# Fitting a nanobody to the helical face of ribosomal protein uL22

A surface that mixes greasy and charged side chains poses an awkward chemical problem. Covering the nonpolar groups is favorable, but doing so can strip water from the charges beside them, which then need new partners. The site here, a mostly helical face of the large ribosomal subunit protein uL22 from Alphaproteobacteria, is such a surface.

Target sequence: MVAKKTNKTAMACGRSIRTSTRKLNLVAGSIRGLKVEKALVQLSFSPRRIAGEVKKVLQSAIANAENNHNLDVDKLVVAEAYVGKGLVMKRWTARARGRAGRIEKMFSNLTVVVREDEEKR

Starting nanobody: EVQLVESGGGLVQAGGSLRLSCAASGFKGRTGLQYWYRQAPGKQRVVVASIKTDGETIYSNSVKGRFTISRDNAKNTVYLQMNSLKPEDTAVYYCARDAIMDGRLRLHWGQGTQVTVSS

In silico complex, binder last:
């Protein structure tokens, strides 16, 4: 089998992560471009609660890479890590008036794409 | 079946040293990312040290300079050398390894070993 370049990617999406898109994107941005091993360590040492949610999504993407494409986990990099398409807001009940409303819950989606790195090192 | 077994815990006076060992068996994949975590009474389990496949080591600020993680691949064993121990290092210490099992990448844990540092 001859291929110009292996299309060896896999992805996972974490939906309804309880945080703002800005906060989630900061953590997602910090792992973008890293080898998956480095990304896992960075997320494990992070004191941020949402780092655990990001790690879960990354772990799912890694597992998908192995299951779907039999990729070498030791060569995977985080090719993309992007927050979903906008803010999901929950409205409070209309029966309240004035300040009787509830706190808005902000939810975000995260997509992580991993790719087998062809770099020779 | 995968297995991680810690040993080397015990009671030690402040300023002392201990060396923990973690013997692994049954792992097929070569995910080389290995960790030491600890859980102090009443607190959440936190990572204190990690060693990557390439041998790079990472430490939490609370143990940097005092603890050293190392690995003997021939014995499939990971070590944690703990020096200059303080009472706040008292915890159950767990080794952990990321590994794929049943199609899922999960962190696998040992049963833990108690380290108690008296003042």
């Amino acid at each position: 089998m001859v291929a110009k370049k292996t299309n060896k990617t896999a992805m996972a999406c974490g939906r309804s992560i309880r945080t703002s898109t800005r906060k989630l994107n900061l953590v997602a941005g910090s792992i973008r471009g890293l080898k998956v091993e480095k990304a896992l360590v960075q997320l494990s040492f992070s004191p941020r609660r949402i780092a655990g949610e990001v790690k879960k999504v990354l772990q799912s993407a890694i597992a998908n890479a192995e299951n779907n494409h039999n990729l070498d986990v030791d060569k995977l990099v985080v090719a993309e890590a992007y927050v979903g398409k906008g803010l999901v807001m929950k409205r409070w009940t209309a029966r309240a008036r004035g300040r009787a409303g509830r706190i808005e819950k902000m939810f975000s989606n995260l997509t992580v794409v991993v790719r087998e790195d062809e770099e020779k090192r | 079946e995968v297995q991680l077994v810690e040993s080397g815990g015990g009671l030690v006076q402040a300023g002392g040293s201990l060396r923990l060992s973690c013997a692994a068996s049954g792992f097929k994949g070569r995910t080389g990312l290995q960790y030491w975590y600890r859980q102090a009474p009443g607190k959440q389990r936190v990572v204190v040290a990690s060693i990557k496949t390439d041998g790079e080591t990472i430490y939490s600020n609370s143990v940097k300079g005092r603890f050293t993680i190392s690995r003997d691949n021939a014995k499939n064993t990971v070590y944690l050398q703990m020096n200059s121990l303080k009472p706040e290092d008292t915890a159950v210490y767990y080794c952990a390894r990321d590994a794929i099992m049943d199609g899922r990448l999960r962190l696998h844990w040992g049963q833990g070993t108690q380290v108690t540092v008296s003042s």

All structures and outcomes described here are computed predictions, and none comes from an experiment. Residues are numbered sequentially along each chain, not by an antibody scheme. Every mutation is in the nanobody, and each mutant is compared with the parent, the best design so far, which is replaced only when a mutant improves on it.

## CDR1 and a contact from CDR3

Lysine in place of Leu33 in CDR1, with asparagine in place of Ile100 in CDR3, is predicted to be strongly deleterious. In the parent, Leu33 rests against the target's Glu37, Leu40 and Val41, and Ile100 against its Glu66. The mutant has no reliable docked structure. Making both side chains polar probably costs nonpolar packing, though their effects cannot be separated.

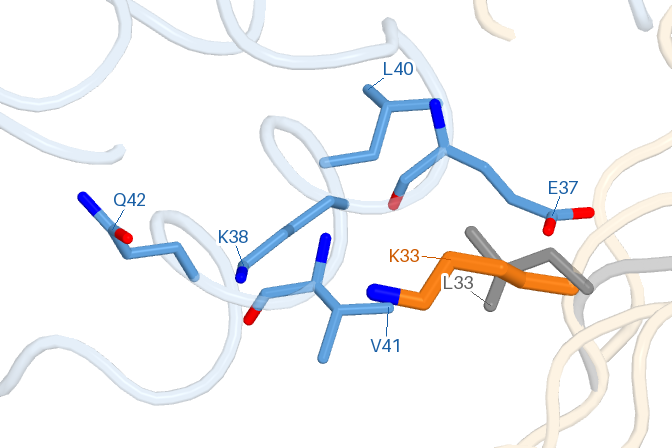
Lysine (orange) in place of Leu33 (gray), overlaid on the parent's pose, with target Glu37, Lys38, Leu40, Val41 and Gln42 in blue. In every panel, a dashed line is a polar contact in that particular model; only those that persist from model to model count as bonds in the text.

With proline in place of Thr31 in CDR1, the modelled interaction is essentially unchanged. Threonine only grazes the target's Val73 and proline makes no lasting contact, so there seems to be little at stake here.

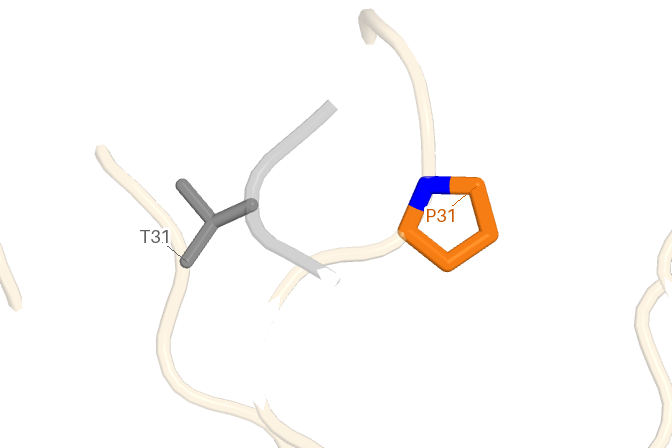
Proline in place of Thr31, with the parent overlaid on the mutant's pose and no target residue near enough to draw.

Histidine in place of Arg30 and asparagine in place of Tyr35, both in CDR1, are together predicted to weaken binding. Arg30 brushes the target's Asp74, whereas histidine hydrogen-bonds to its Glu66. Tyr35 lies against target Ser44, but the shorter asparagine holds no steady contact. The lost ring may outweigh the new bond, although either mutation could be responsible.

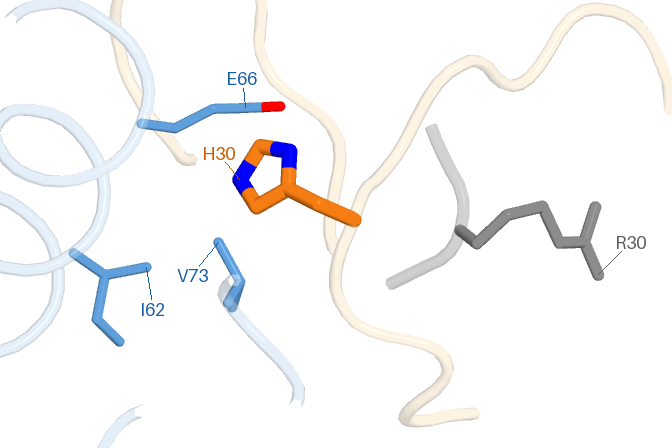
Histidine in place of Arg30, with the parent overlaid on the mutant's pose, near target Ile62, Glu66 and Val73.

## CDR2 against the target's Glu37 and Phe45

With asparagine in place of Thr53 in CDR2, the modelled interface deteriorates. Threonine hydrogen-bonds to the target's Glu37 through both backbone and side chain. Asparagine keeps the backbone bond but otherwise just leans on the glutamate, suggesting that its amide is poorly placed to do the hydroxyl's job.

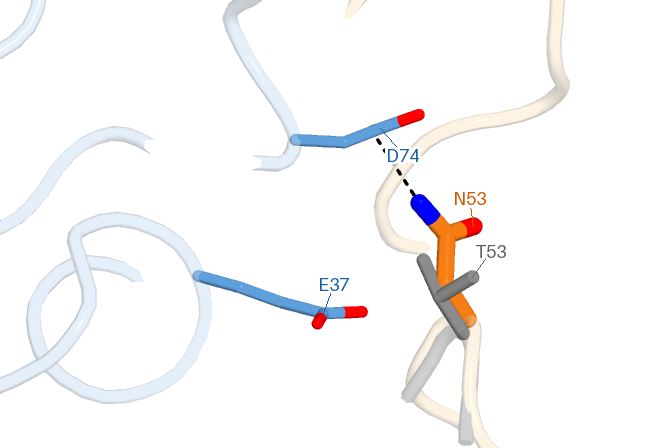
Asparagine in place of Thr53, beside target Glu37 and Asp74.

Leucine in place of Ser50 in CDR2 is predicted to be neutral. Serine already touches the target's Phe45. Leucine reaches target Val41 as well, and the nanobody's Tyr35 gains a hydrogen bond to target Lys55. The contacts do not explain why these additions bring no benefit.

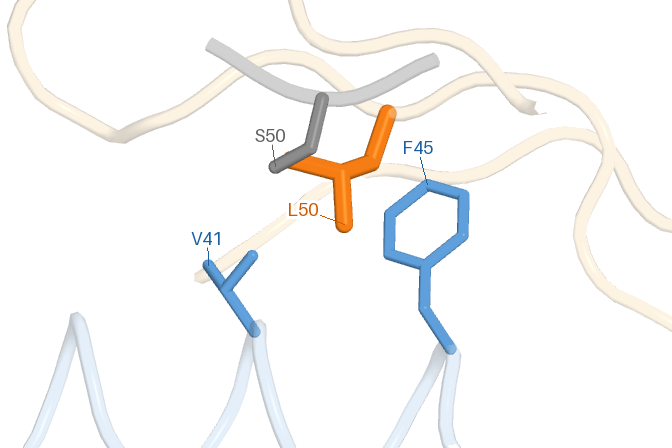
Leucine in place of Ser50, beside target Val41 and Phe45.

Serine in place of Thr53 leaves predicted binding about where it was. Both the backbone and side-chain hydrogen bonds to the target's Glu37 survive. Set beside the asparagine mutant, this suggests that a hydroxyl close to the backbone matters, while threonine's methyl group is dispensable.

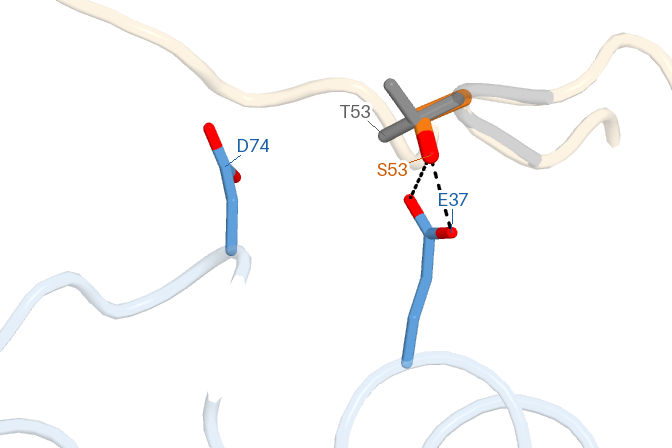
Serine in place of Thr53, beside target Glu37 and Asp74.

## CDR1 over the target's Leu40, Val41 and Ser44

With lysine in place of Tyr35, the modelled interaction gets much weaker. The ring that rests on the target's Ser44 is gone, and the complex cannot be placed with confidence. A flexible positive side chain plausibly suits neither the target's nonpolar Leu40 and Val41 nor its nearby Lys55.

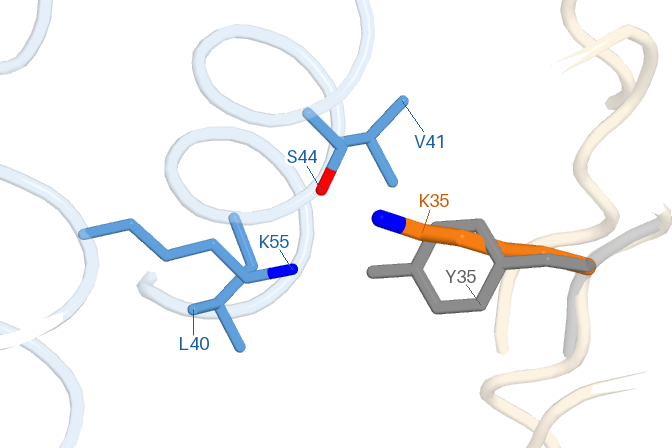
Lysine in place of Tyr35, overlaid on the parent's pose, with target Leu40, Val41, Ser44 and Lys55.

Lysine in place of Leu33, now paired with arginine in place of Tyr59 in CDR2, is predicted to weaken binding severely. No dependable pose emerges. The parent's Tyr59 only skims target Phe45, while Leu33 sits against target Glu37, Leu40 and Val41. Suspicion falls on burying a charge at position 33, although that lysine is never tested alone.

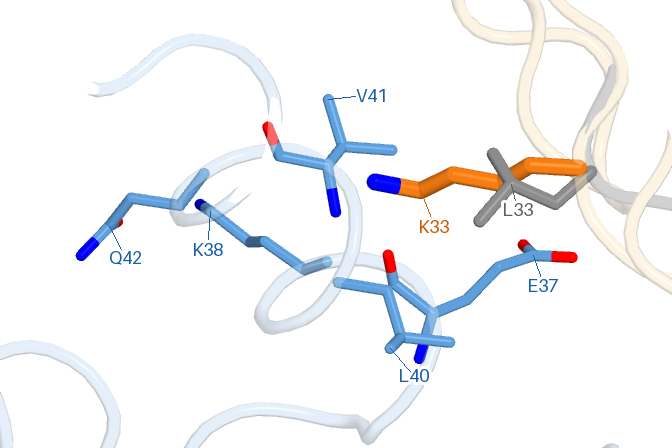
Lysine in place of Leu33, overlaid on the parent's pose, with target Glu37, Lys38, Leu40, Val41 and Gln42.

Methionine in place of Tyr35 is predicted to be deleterious. Tyrosine's packing against the target's Ser44 dwindles to a glancing touch. Methionine does less harm than lysine, but being uncharged is apparently not enough, and the position probably benefits from tyrosine's broad ring, its hydroxyl or both.

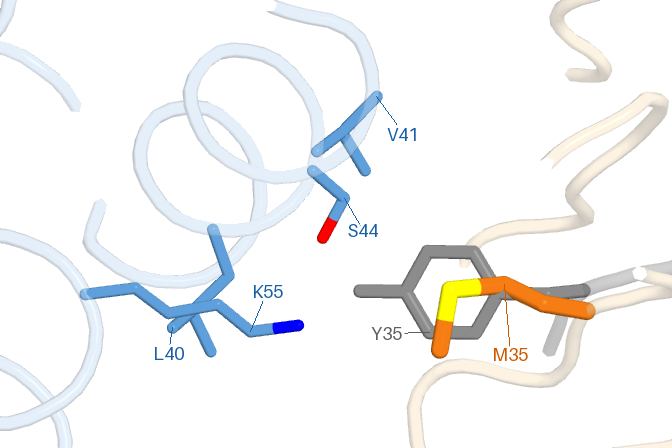
Methionine in place of Tyr35, among target Leu40, Val41, Ser44 and Lys55.

With alanine in place of Leu33, the modelled interface improves. Alanine gives up leucine's contacts with the target's Leu40 and Val41, stays against its Glu37 and adds a backbone hydrogen bond to that glutamate. Elsewhere, the nanobody's Arg30 gains a salt bridge to target Glu66 and contact with target Val73, while Tyr35 reaches target Val41. A smaller side chain seems to let the loop settle closer. This mutant becomes the parent.

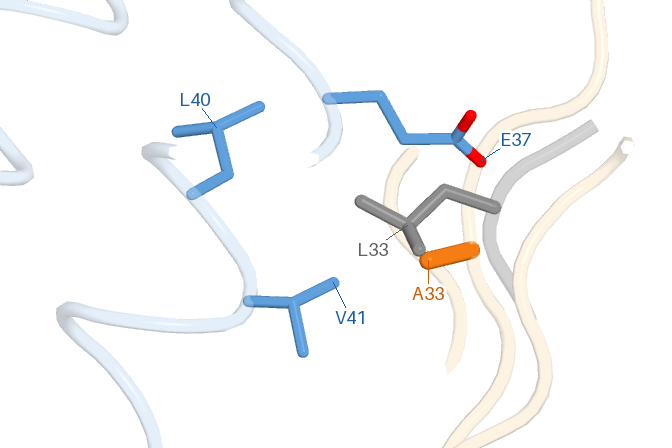
Alanine in place of Leu33, beside target Glu37, Leu40 and Val41.

## Side-chain packing across the three loops

Valine in place of Ile58 in CDR2, together with leucine in place of Ile100 in CDR3, is predicted to strengthen binding. Valine covers the target's Val41 and Phe45 just as isoleucine does. Leucine keeps the contact with target Glu66 and extends to target Ala63, perhaps because it branches farther from the backbone. This pair alone cannot apportion the gain, and both mutations are carried forward.

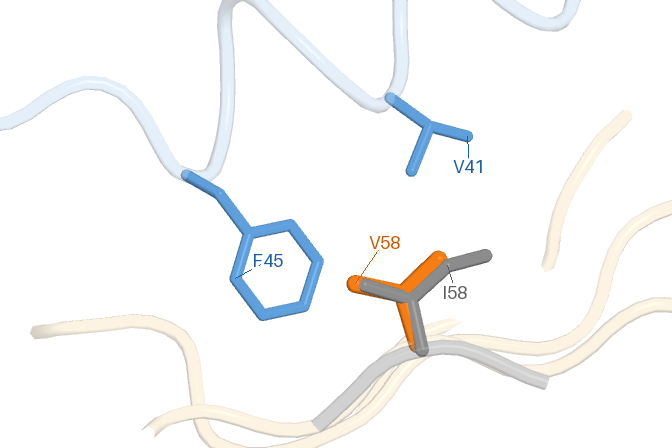
Valine in place of Ile58, beside target Val41 and Phe45.

Valine in place of both Ala33 and Leu100 is predicted to be neutral. Val33 still touches target Glu37 and adds target Val41, but loses the backbone hydrogen bond. Val100 leaves target Ala63 and hardly reaches target Glu66.

Other nanobody residues rearrange. Arg30 trades salt bridges with the target's Glu66 and Asp72 for one with its Glu37, Ser50 takes over from Tyr35 on target Val41, and Asp98 hydrogen-bonds to target Gln59. The gains and losses may simply cancel.

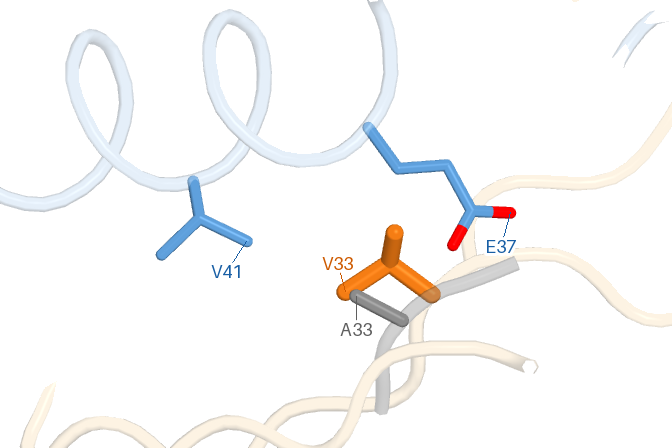
Valine in place of Ala33, beside target Glu37 and Val41.

With leucine in place of Lys52 in CDR2, the modelled interface holds steady. Both side chains lie against the target's Glu37 and Val41. Leucine adds target Lys38, while the nanobody's Tyr35 slips off target Ser44. Lysine therefore seems to contribute mainly through its hydrocarbon stem, which leucine can imitate.

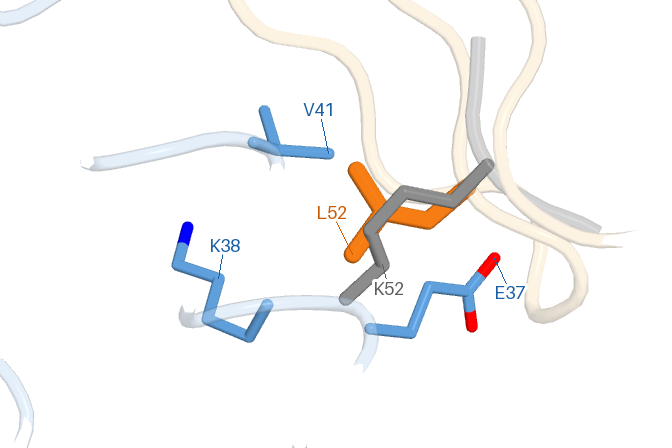
Leucine in place of Lys52, beside target Glu37, Lys38 and Val41.

## The charged edges of the site

Isoleucine in place of Arg30 and leucine in place of Gly32, both in CDR1, make the modelled interaction far weaker. In this parent, Arg30 forms salt bridges with the target's Glu66, Asp72 and Asp74 and lies against its Val73, while Gly32 scarcely meets target Glu37. The mutant yields no trustworthy pose. Removing the positive charge from that acidic cluster is a plausible cause, but the pair does not isolate it.

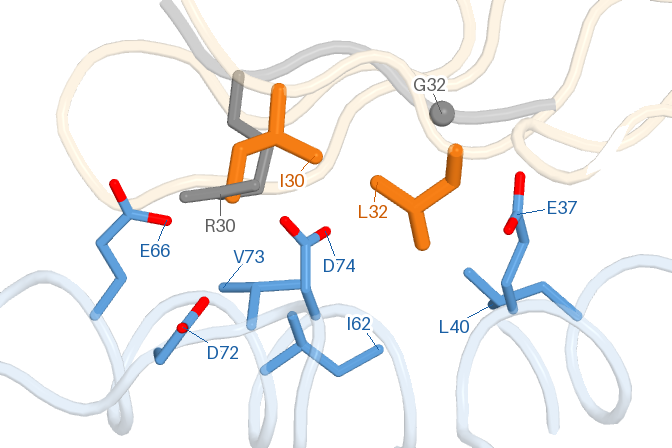
Isoleucine in place of Arg30 and leucine in place of Gly32, overlaid on the parent's pose, with target residues including Glu37, Glu66, Asp72, Val73 and Asp74.

In CDR3, glycine in place of Asp98 with serine in place of Arg106 is predicted to be highly deleterious. The parent's Asp98 forms a salt bridge with target Lys55, whereas Arg106 only brushes target Gln59. With no reliable structure for the mutant, the cause is uncertain. The lost charge pair is a candidate, as is a loop loosened by either mutation.

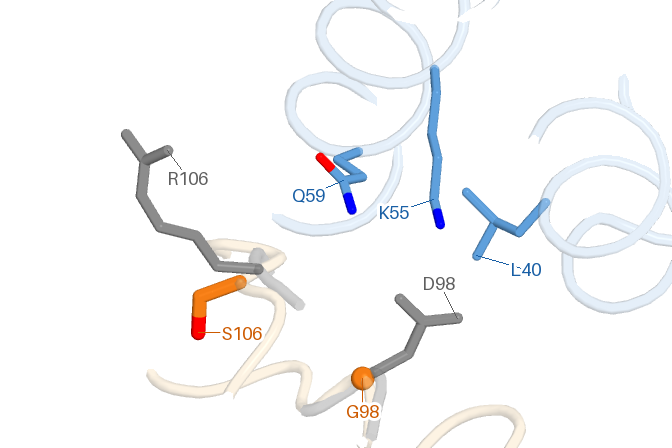
Glycine in place of Asp98 and serine in place of Arg106, overlaid on the parent's pose, with target Leu40, Lys55 and Gln59.

## Around the target's Phe45, Ile62 and Val73

Isoleucine in place of Val58, which restores the starting residue, is predicted to be neutral. Either side chain covers the target's Val41 and Phe45, and the nanobody's Arg30 loses its salt bridge to target Asp72 at no evident cost. This points to Leu100 as the source of the earlier paired improvement.

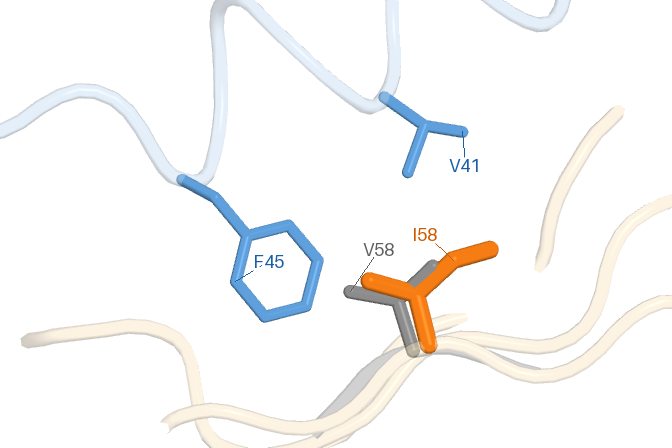
Isoleucine in place of Val58, beside target Val41 and Phe45.

When isoleucine in place of Val58 is combined with phenylalanine in place of Leu105 in CDR3, predicted binding stays about the same. Position 58 keeps its partners. Leu105 rests on the target's Gln59 and Ile62, whereas the ring meets its Leu40, Ile62 and Ala63. The nanobody's Arg30 also loses its salt bridge to target Glu66. There appears to be room for a larger nonpolar group, but no net reward.

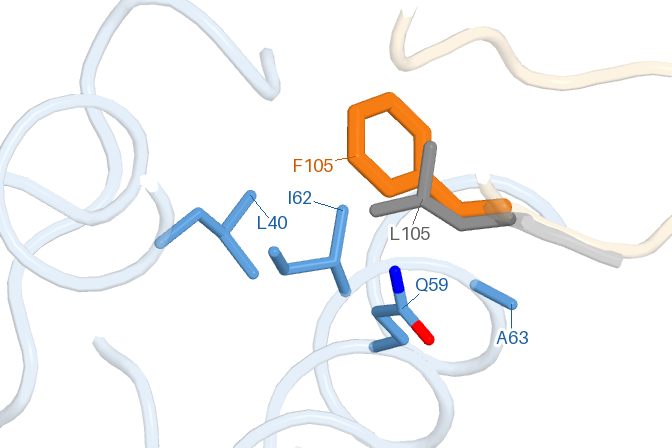
Phenylalanine in place of Leu105, among target Leu40, Gln59, Ile62 and Ala63.

Leucine in place of Gly32, on its own, is predicted to be beneficial. Where glycine hardly reaches the target's Glu37, leucine lies against both that residue and target Val73, probably filling vacant space. The nanobody's Tyr35 gains hydrogen bonds to target Ser44 and Lys55, and Asp98 meets target Leu40, although Arg30 gives up its salt bridge to target Glu66. The mutation is kept. It also suggests that the earlier loss with this leucine came from replacing Arg30, or from the combination.

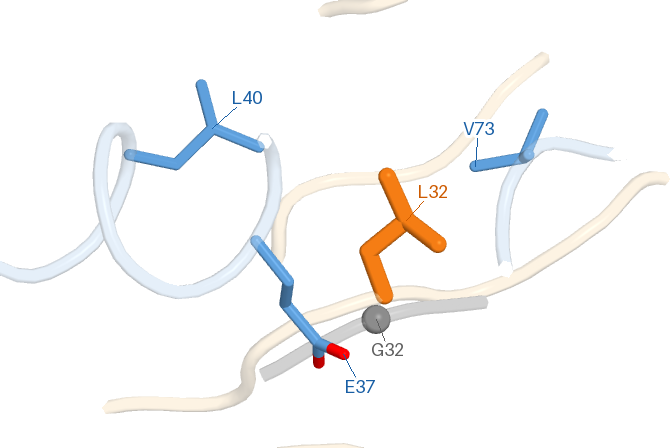
Leucine in place of Gly32, beside target Glu37, Leu40 and Val73.

## The whole interface

The best design of the series carries leucine in place of Gly32, alanine in place of Leu33, valine in place of Ile58 and leucine in place of Ile100. Its interface is modelled with confidence, and its predicted binding is far better than that of the starting nanobody.

Final nanobody: EVQLVESGGGLVQAGGSLRLSCAASGFKGRTLAQYWYRQAPGKQRVVVASIKTDGETVYSNSVKGRFTISRDNAKNTVYLQMNSLKPEDTAVYYCARDALMDGRLRLHWGQGTQVTVSS

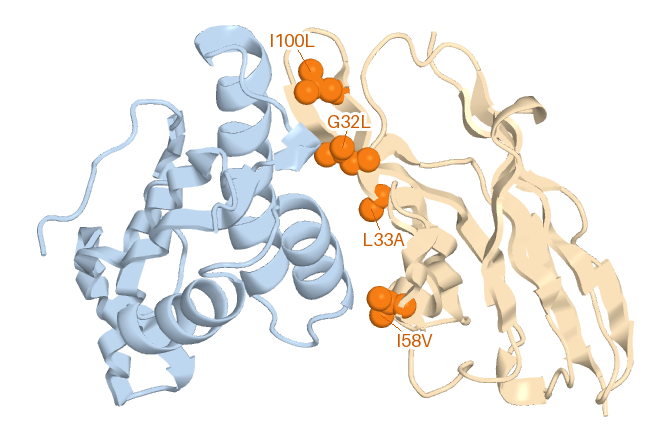
The final complex, with the target in pale blue, the nanobody in pale orange and the side chains that differ from the start as orange spheres.

Around the target's Glu37, the predictions favor leucine at nanobody position 32, a small residue at 33 and a short hydroxyl-bearing side chain, threonine or serine, at 53. They favor tyrosine at 35, where it can both cover target Val41 and hydrogen-bond to target Ser44 and Lys55. At 100, leucine appears to suit the target's Ala63 and Glu66. Complementary charges look worth keeping too, with Arg30 at the target's acidic cluster and Asp98 opposite its Lys55, although that evidence comes from paired mutations.

Nanobody positions 50, 52, 58 and 105 supply packing and tolerate the nonpolar alternatives tried. The framework's Val47, against target Phe45, and CDR3's Gly103, with its backbone hydrogen bond to target Asn67, remain untested. The predictions argue against lysine at 35 and probably at 33, against trading Tyr35 for methionine or Thr53 for asparagine, and against assuming that a bigger side chain with more contacts makes a better fit.